Reshaping a nanobody against a DUF3572 family protein

A tryptophan near the end of the target's chain is the most distinctive residue of this largely helical site. The target is a DUF3572 family protein from Lichenihabitans, and the binder is a nanobody, numbered sequentially along its chain. Every structure and outcome here comes from computational prediction, and none has been tested by experiment.

Target sequence: MTKRPDMRPFATRSTAGPAALRLDAEALAATILTFLAADPDRLGDFLATSGITVDSIRDAAGQPGFATGILTFLASRDDLILELAAQERWRPEDLGTALVRLEGDRGWDGA

Starting nanobody: QVQLQESGGGLVQAGGSLRLSCAASGRTISDYTMGWFRQAPGKEREFVAAIGPTGVWTYDADSVKGRFAISRDNAKNTVYLQMNSLKPEDTAVYYCAARLVSPRGSGTPPEVYWGQGTQVTVSS

Structure prediction before any mutation:
Amino acid sequence: MTKRPDMRPFATRSTAGPAALRLDAEALAATILTFLAADPDRLGDFLATSGITVDSIRDAAGQPGFATGILTFLASRDDLILELAAQERWRPEDLGTALVRLEGDRGWDGA
Amino acid sequence: QVQLQESGGGLVQAGGSLRLSCAASGRTISDYTMGWFRQAPGKEREFVAAIGPTGVWTYDADSVKGRFAISRDNAKNTVYLQMNSLKPEDTAVYYCAARLVSPRGSGTPPEVYWGQGTQVTVSS
């Protein structure tokens, strides 16, 4: 139990696009997971790509590297970027920028 | 598998411009996230810029923001790096990279393919 008191999920549903740019990797990953889970085809694509099963998704979501994995997945899917950005009223460019910035080195490290 | 070949490097005076090209062969790159990296002698490889598969988004490292622009032409299977306002500290070998996410088991990192590099030298 190590959550800091000032980590706030309320930054979602902000009327300003800068809110997406201020989300940390875990908050953005949670937003993406909710978006994917709302549509069986979206969720199925992510699970198939990442090797995660429906039965294991809760356990996988708690593991190190899950946030990077889902950010990298979405960064590879411009169609889903456009859909999520429209839903959240973000500019697609700002969402893509946030994805790459928050991925860090692990998104390009094949080791 | 995809093969990447960079071109367009060379010697340029500070303040000048260059445009690098990265030609891909073997597979179309339209499903790949593409990136540019650079490595100066004795330093670790440094991220420069990335672009999504259809160009909906781009991202530039802070060290080059406002000066460099990544772009792609999927019909030509090619990615570009426009470099403006060059500085001596931009001197490096520049590498193109292609990233594919889709095939893997649990915990497997993305596949990343690298070009051979092109030298950029910026004189003061």

At the start, the binder's Thr33, Phe37, Ala97, Arg99 and Val112 surround that tryptophan, the target's Trp108, while CDR2 lies across the target's Asp78, Thr97 and Val100. Each trial makes substitutions in the binder and is compared with the baseline, the best design so far.

What effect do Thr33 to Val and Val101 to Lys have on affinity? Predicted affinity increases, and both enter the baseline. In CDR1, Val33 keeps threonine's contact with the target's Trp108 and adds Ala75 and Ser76, so a methyl may suit this spot better than a hydroxyl. In CDR3, Lys101 gives up valine's packing against the target's Thr49, Thr72 and Ser76. The contacts point toward Val33, though this trial cannot separate the two.

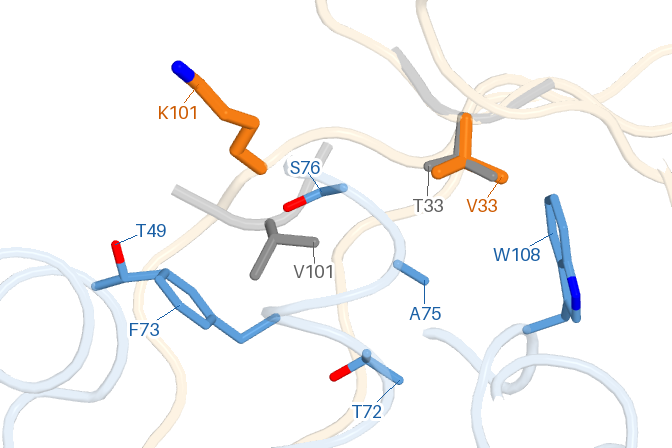
Thr33 to Val and Val101 to Lys near the target's Thr49, Ser76 and Trp108, with old side chains gray, new ones orange and target residues blue. Throughout, dashed lines are the polar contacts of just the one model drawn; some don't hold up in repeat predictions, and the text doesn't count them.

Are Thr108 to Ile and Pro110 to Val, both in CDR3, likely to hurt the interaction? No, they are predicted to help, and both are kept. The binder's Thr108 had no lasting partner, whereas isoleucine rests against the target's Thr68 and Arg106. Val110 trades proline's packing on the target's Gly107 for glancing contacts. Added nonpolar contact plausibly contributes to the pair's gain.

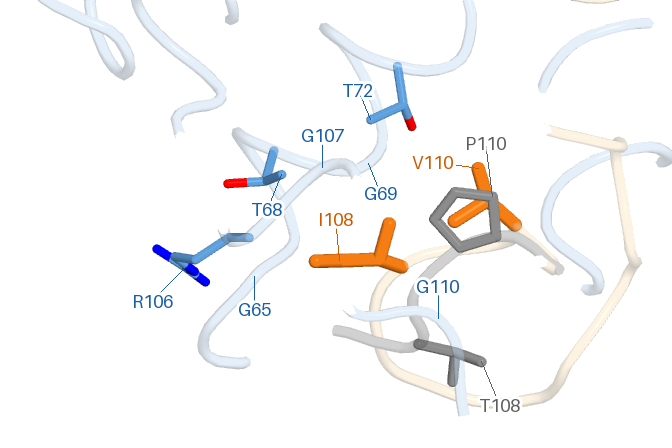
Thr108 to Ile and Pro110 to Val beside the target's Thr68, Arg106 and Gly107.

Are Gly35 to Leu in CDR1 and Ala50 to Val in CDR2 an upgrade? No, they are a large predicted downgrade, and the model cannot place the binder reliably. Both original residues sit at the edge of the target's Trp108, with Ala50 also near Val100. Larger side chains may take space the indole ring needs.

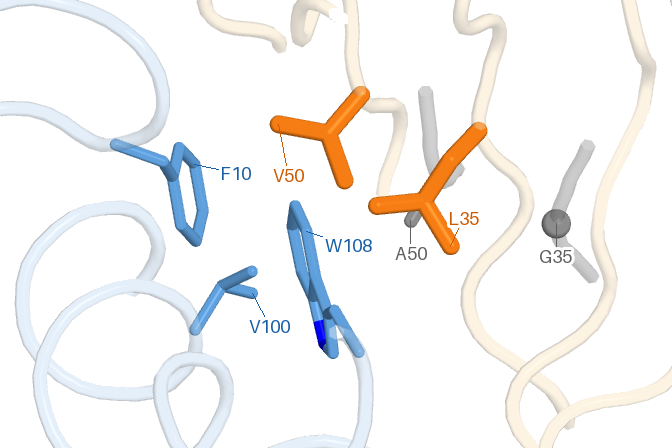
Gly35 to Leu and Ala50 to Val near the target's Val100 and Trp108.

If the binder carried Val56 to Arg and Trp57 to Thr, would binding get stronger? No, it is predicted to weaken greatly, with no dependable binding position. In CDR2, Val56 lay against the target's Asp78, Leu82 and Pro92, and Trp57 covered Glu93, Gly96 and Val100. A charged chain and a small polar group probably cover this partly nonpolar surface poorly.

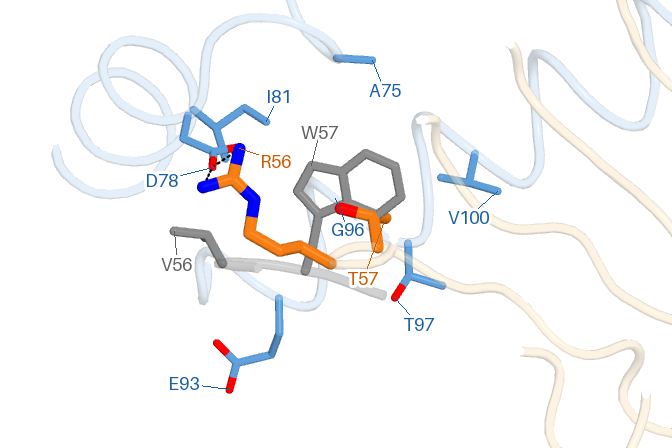
Val56 to Arg and Trp57 to Thr among the target's Asp78, Glu93, Gly96 and Val100.

Would Lys101 to Val leave the binder binding any differently? No, predicted binding is essentially unchanged, so lysine stays. In the baseline it touches the target's Thr49 and sits near the like-charged Arg77. Valine removes that charge and touches the target's Thr49 and Thr72, while contacts elsewhere come and go. This neutral reversal suggests that Val33 supplied the first trial's gain.

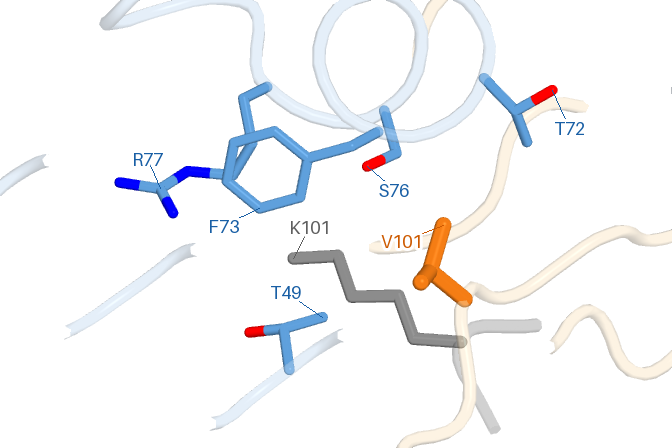
Lys101 to Val near the target's Thr49, Thr72 and Arg77.

How do Val33 to Phe and Lys101 to His affect affinity? Predicted affinity falls sharply. Phe33 keeps the target's Ala75 and Trp108 but leaves Ser76 for Val100 and Glu103, and His101 moves from the target's Thr49 to Thr72. The binder shifts, losing Thr54's backbone hydrogen bond to the target's Asp78. The phenyl ring may be too bulky, though histidine could share the blame.

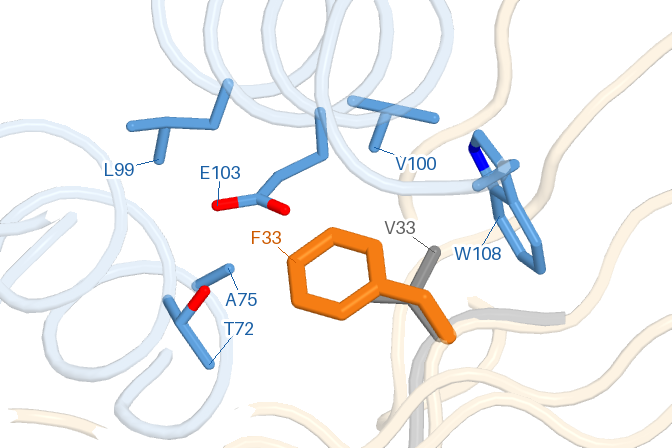
Val33 to Phe near the target's Ala75, Val100 and Trp108, with the old binder laid onto the new pose.

Are Gly35 to Leu and Ser102 to Lys likely to hurt? Yes, the predicted harm is severe, and no trustworthy complex emerges. Ser102 in CDR3 only grazed the target's Thr49. Leu35 has now appeared in two such losses, which fits crowding beside the target's Trp108, but it is never tested alone.

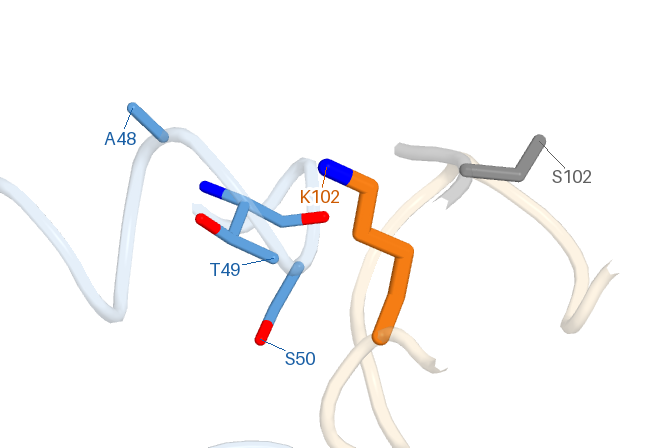
Ser102 to Lys near the target's Ala48, Thr49 and Ser50, with the variant laid onto the earlier pose.

Do Gly52 to Leu and Trp57 to Gln make an upgrade? No, they make a major predicted downgrade, leaving the binder's placement uncertain. Gly52 in CDR2 skims the target's Asp78, where leucine may not fit. Glutamine also lacks the broad ring face that Trp57 lays over the target's Gly96 and Val100.

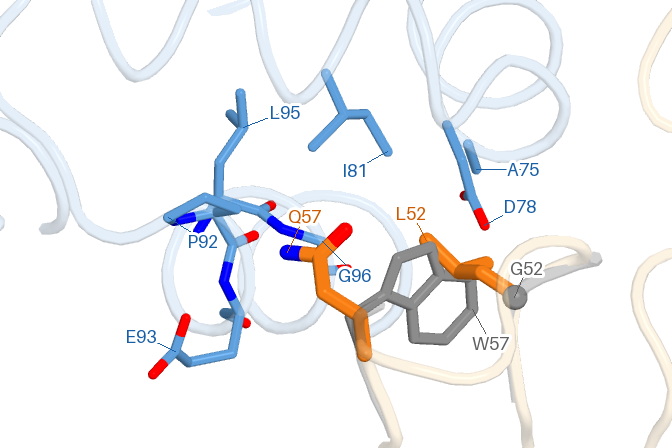
Gly52 to Leu and Trp57 to Gln near the target's Asp78, Glu93 and Gly96, with the variant laid onto the earlier pose.

With Trp57 to His and Ser102 to Ile, would binding strengthen? No, it is expected to be far weaker. Histidine keeps the target's Gly96 but loses Glu93 and Val100, and Ile102 finds no stable partner. The binder moves, breaking Thr54's backbone hydrogen bond to the target's Asp78. The smaller ring probably cannot span the surface tryptophan covers, although the pairing leaves this unproven.

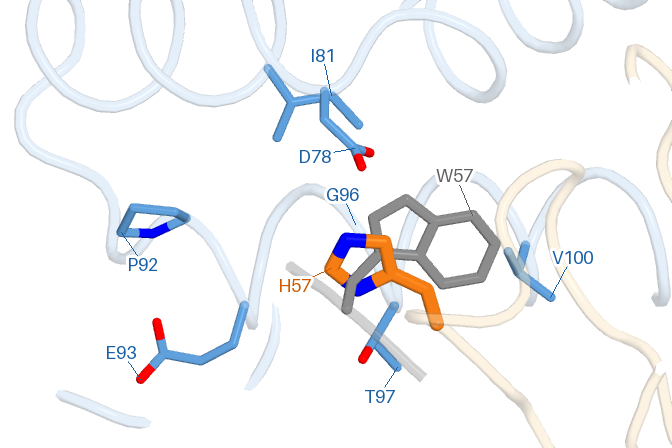
Trp57 to His near the target's Glu93, Gly96 and Val100.

Would Pro53 to His and Pro103 to Ala change how the binder binds? Yes, it is predicted to bind much more weakly, without a credible docked arrangement. Pro53 in CDR2 nestled against the target's Ser76 and Asp78, while Pro103 in CDR3 brushed the target's Ala48 to Gly51. Prolines restrict the backbone, so either substitution could loosen a loop.

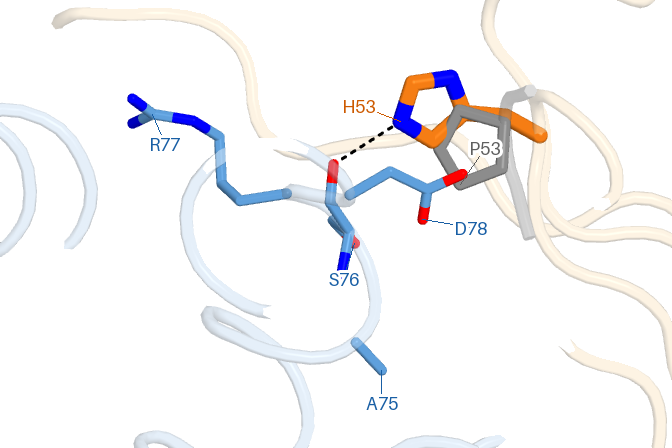
Pro53 to His beside the target's Ser76, Arg77 and Asp78.

What do Asp31 to Pro and Ala97 to Gly do to affinity? Predicted affinity drops steeply. In CDR1, Pro31 loses aspartate's faint contact with the target's Ser76. At the base of CDR3, glycine lacks the methyl that pressed against the target's Trp108. A gap beside the ring could be responsible, as could proline's constraint on CDR1.

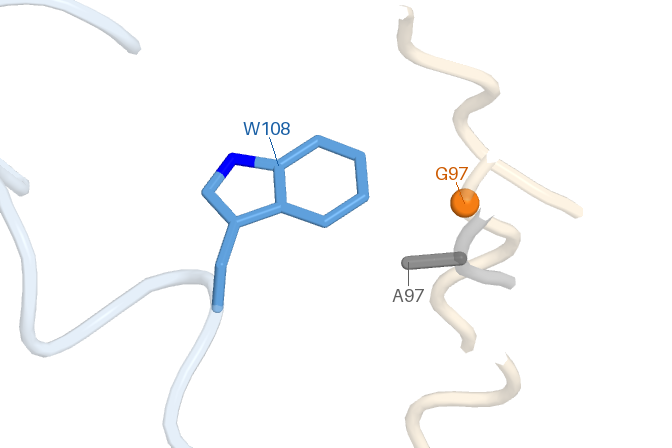
Ala97 to Gly beside the target's Trp108.

Is Val112 to Tyr in CDR3 likely to hurt the interaction? Yes, it is predicted to hurt badly. Tyrosine still meets the target's Trp108, but the binder's Ala97 loses that ring, and its Arg99 loses both packing on the target's Thr72 and a hydrogen bond to the Gly107 backbone. The extra bulk appears to disturb a closely fitted pocket.

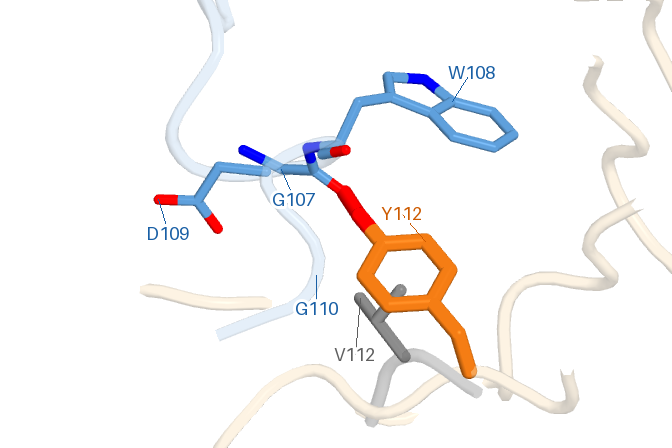
Val112 to Tyr beside the target's Gly107, Trp108 and Asp109.

Are Val33 to Ile and Gly105 to Ala an upgrade? No, the prediction is a steep downgrade. Ile33 touches the same target residues as valine, and Ala105 in CDR3 remains a marginal contact near the target's Ser50. The binder's Arg99 exchanges packing on the target's Thr72 for Gly107, but the contacts do not explain so large a loss.

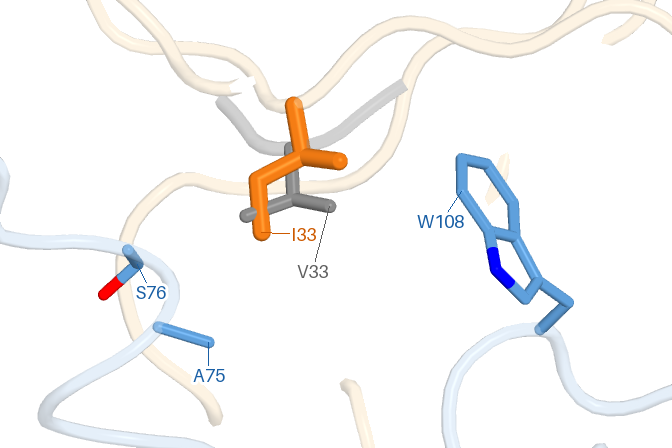
Val33 to Ile near the target's Ala75, Ser76 and Trp108.

If the binder carried Lys101 to Leu, would binding get stronger? No, it is predicted to stay about the same, and the baseline stands. Leucine keeps the target's Thr49, adds Phe73 and Ser76, and removes the charge near Arg77. As with valine, exchanging charge for nonpolar packing seems to earn little here.

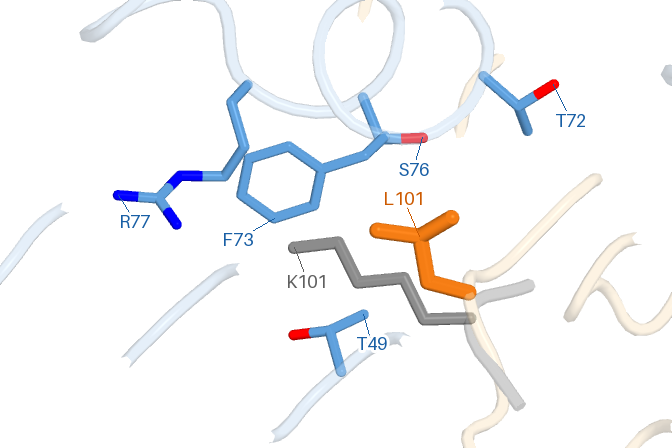
Lys101 to Leu near the target's Thr49, Phe73 and Ser76.

Would Ile108 to Asp leave the binder binding any differently? Yes, more weakly, according to the prediction. Aspartate loses isoleucine's packing against the target's Thr68 and Arg106, forms no salt bridge with that arginine, and only brushes the target's Thr49. This position apparently prefers a nonpolar side chain.

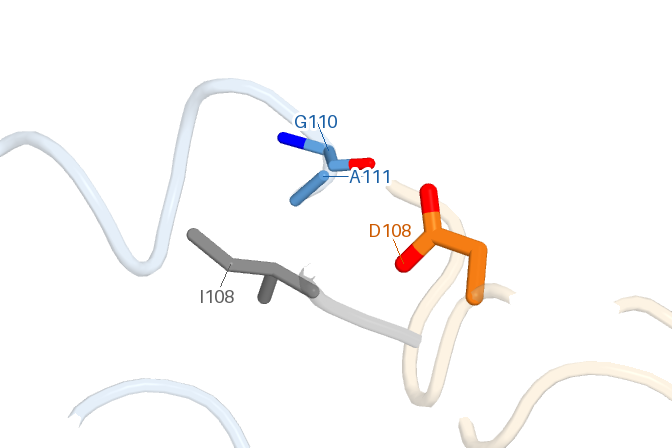
Ile108 to Asp with the target's Gly110 and Ala111, with the old binder laid onto the new pose.

What effect does Tyr59 to His in CDR2 have? It has no discernible effect on predicted affinity, and tyrosine is retained. Histidine still lies against the target's Thr97 and Val100 but loses Arg101, suggesting that a smaller ring supplies the contacts that matter.

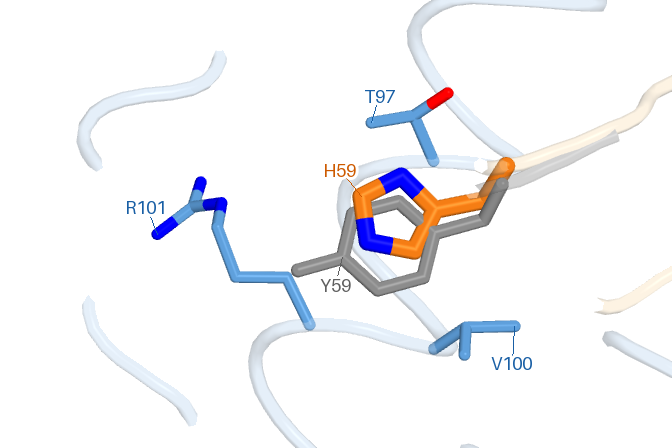
Tyr59 to His beside the target's Thr97, Val100 and Arg101.

Are Pro53 to Glu and Tyr59 to Trp likely to hurt? Yes, they are predicted to hurt greatly, and the model settles on no convincing complex. Glutamate replaces a rigid residue and brings negative charge toward the target's Asp78, while tryptophan may overfill tyrosine's place by the target's Thr97 and Val100. Either could be responsible.

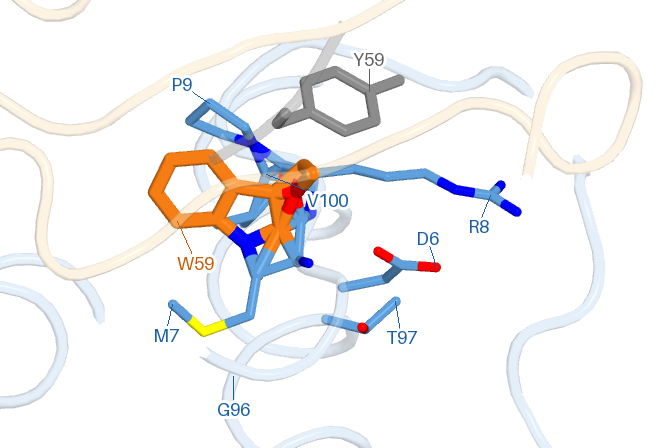
Tyr59 to Trp near the target's Gly96, Thr97 and Val100.

Is Lys101 to Ser an upgrade? Yes, it is a predicted upgrade and joins the baseline. Serine gives up lysine's contact with the target's Thr49 and hydrogen bonds to Ser76. The binder's Pro103 now rests on the target's Thr49, and its framework Arg45 forms a salt bridge with the target's Asp109. Valine and leucine also removed the charge without benefit, so serine's small size and hydroxyl are the likelier explanation.

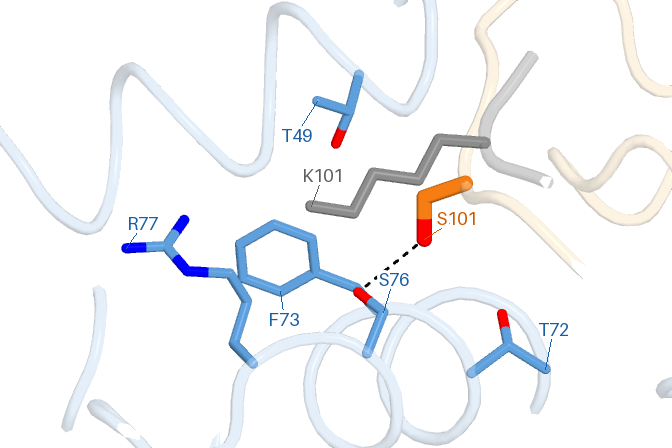
Lys101 to Ser near the target's Thr49, Ser76 and Arg77.

This design is the best overall. It carries Thr33 to Val, Val101 to Ser, Thr108 to Ile and Pro110 to Val, has a confidently modelled interface, and is predicted to bind far better than the start.

Final nanobody: QVQLQESGGGLVQAGGSLRLSCAASGRTISDYVMGWFRQAPGKEREFVAAIGPTGVWTYDADSVKGRFAISRDNAKNTVYLQMNSLKPEDTAVYYCAARLSSPRGSGIPVEVYWGQGTQVTVSS

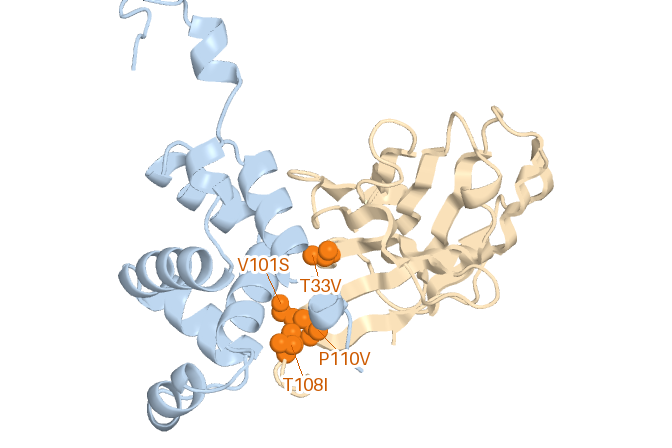
The whole final complex, with the target pale blue, the binder pale orange and side chains that differ from the start as orange spheres.

The predictions favor a snug pocket for the target's Trp108, lined by the binder's Val33, Phe37, Ala97, Arg99 and Val112, with Arg99 also forming a salt bridge to the target's Glu103. In CDR2 they favor keeping Pro53, Thr54 and Val56 around the target's Asp78, the broad Trp57 ring over the target's Gly96 and Val100, and tyrosine or histidine at position 59. In CDR3 they favor a small hydroxyl at 101 for the target's Ser76 and a nonpolar side chain at 108 for the target's Thr68.

They disfavor tyrosine at binder position 112 and aspartate at 108. On the weaker evidence of paired substitutions, they also argue against enlarging the binder's Val33, Gly35, Ala50 or Gly52, shrinking its Trp57 or Ala97, and replacing its Pro53.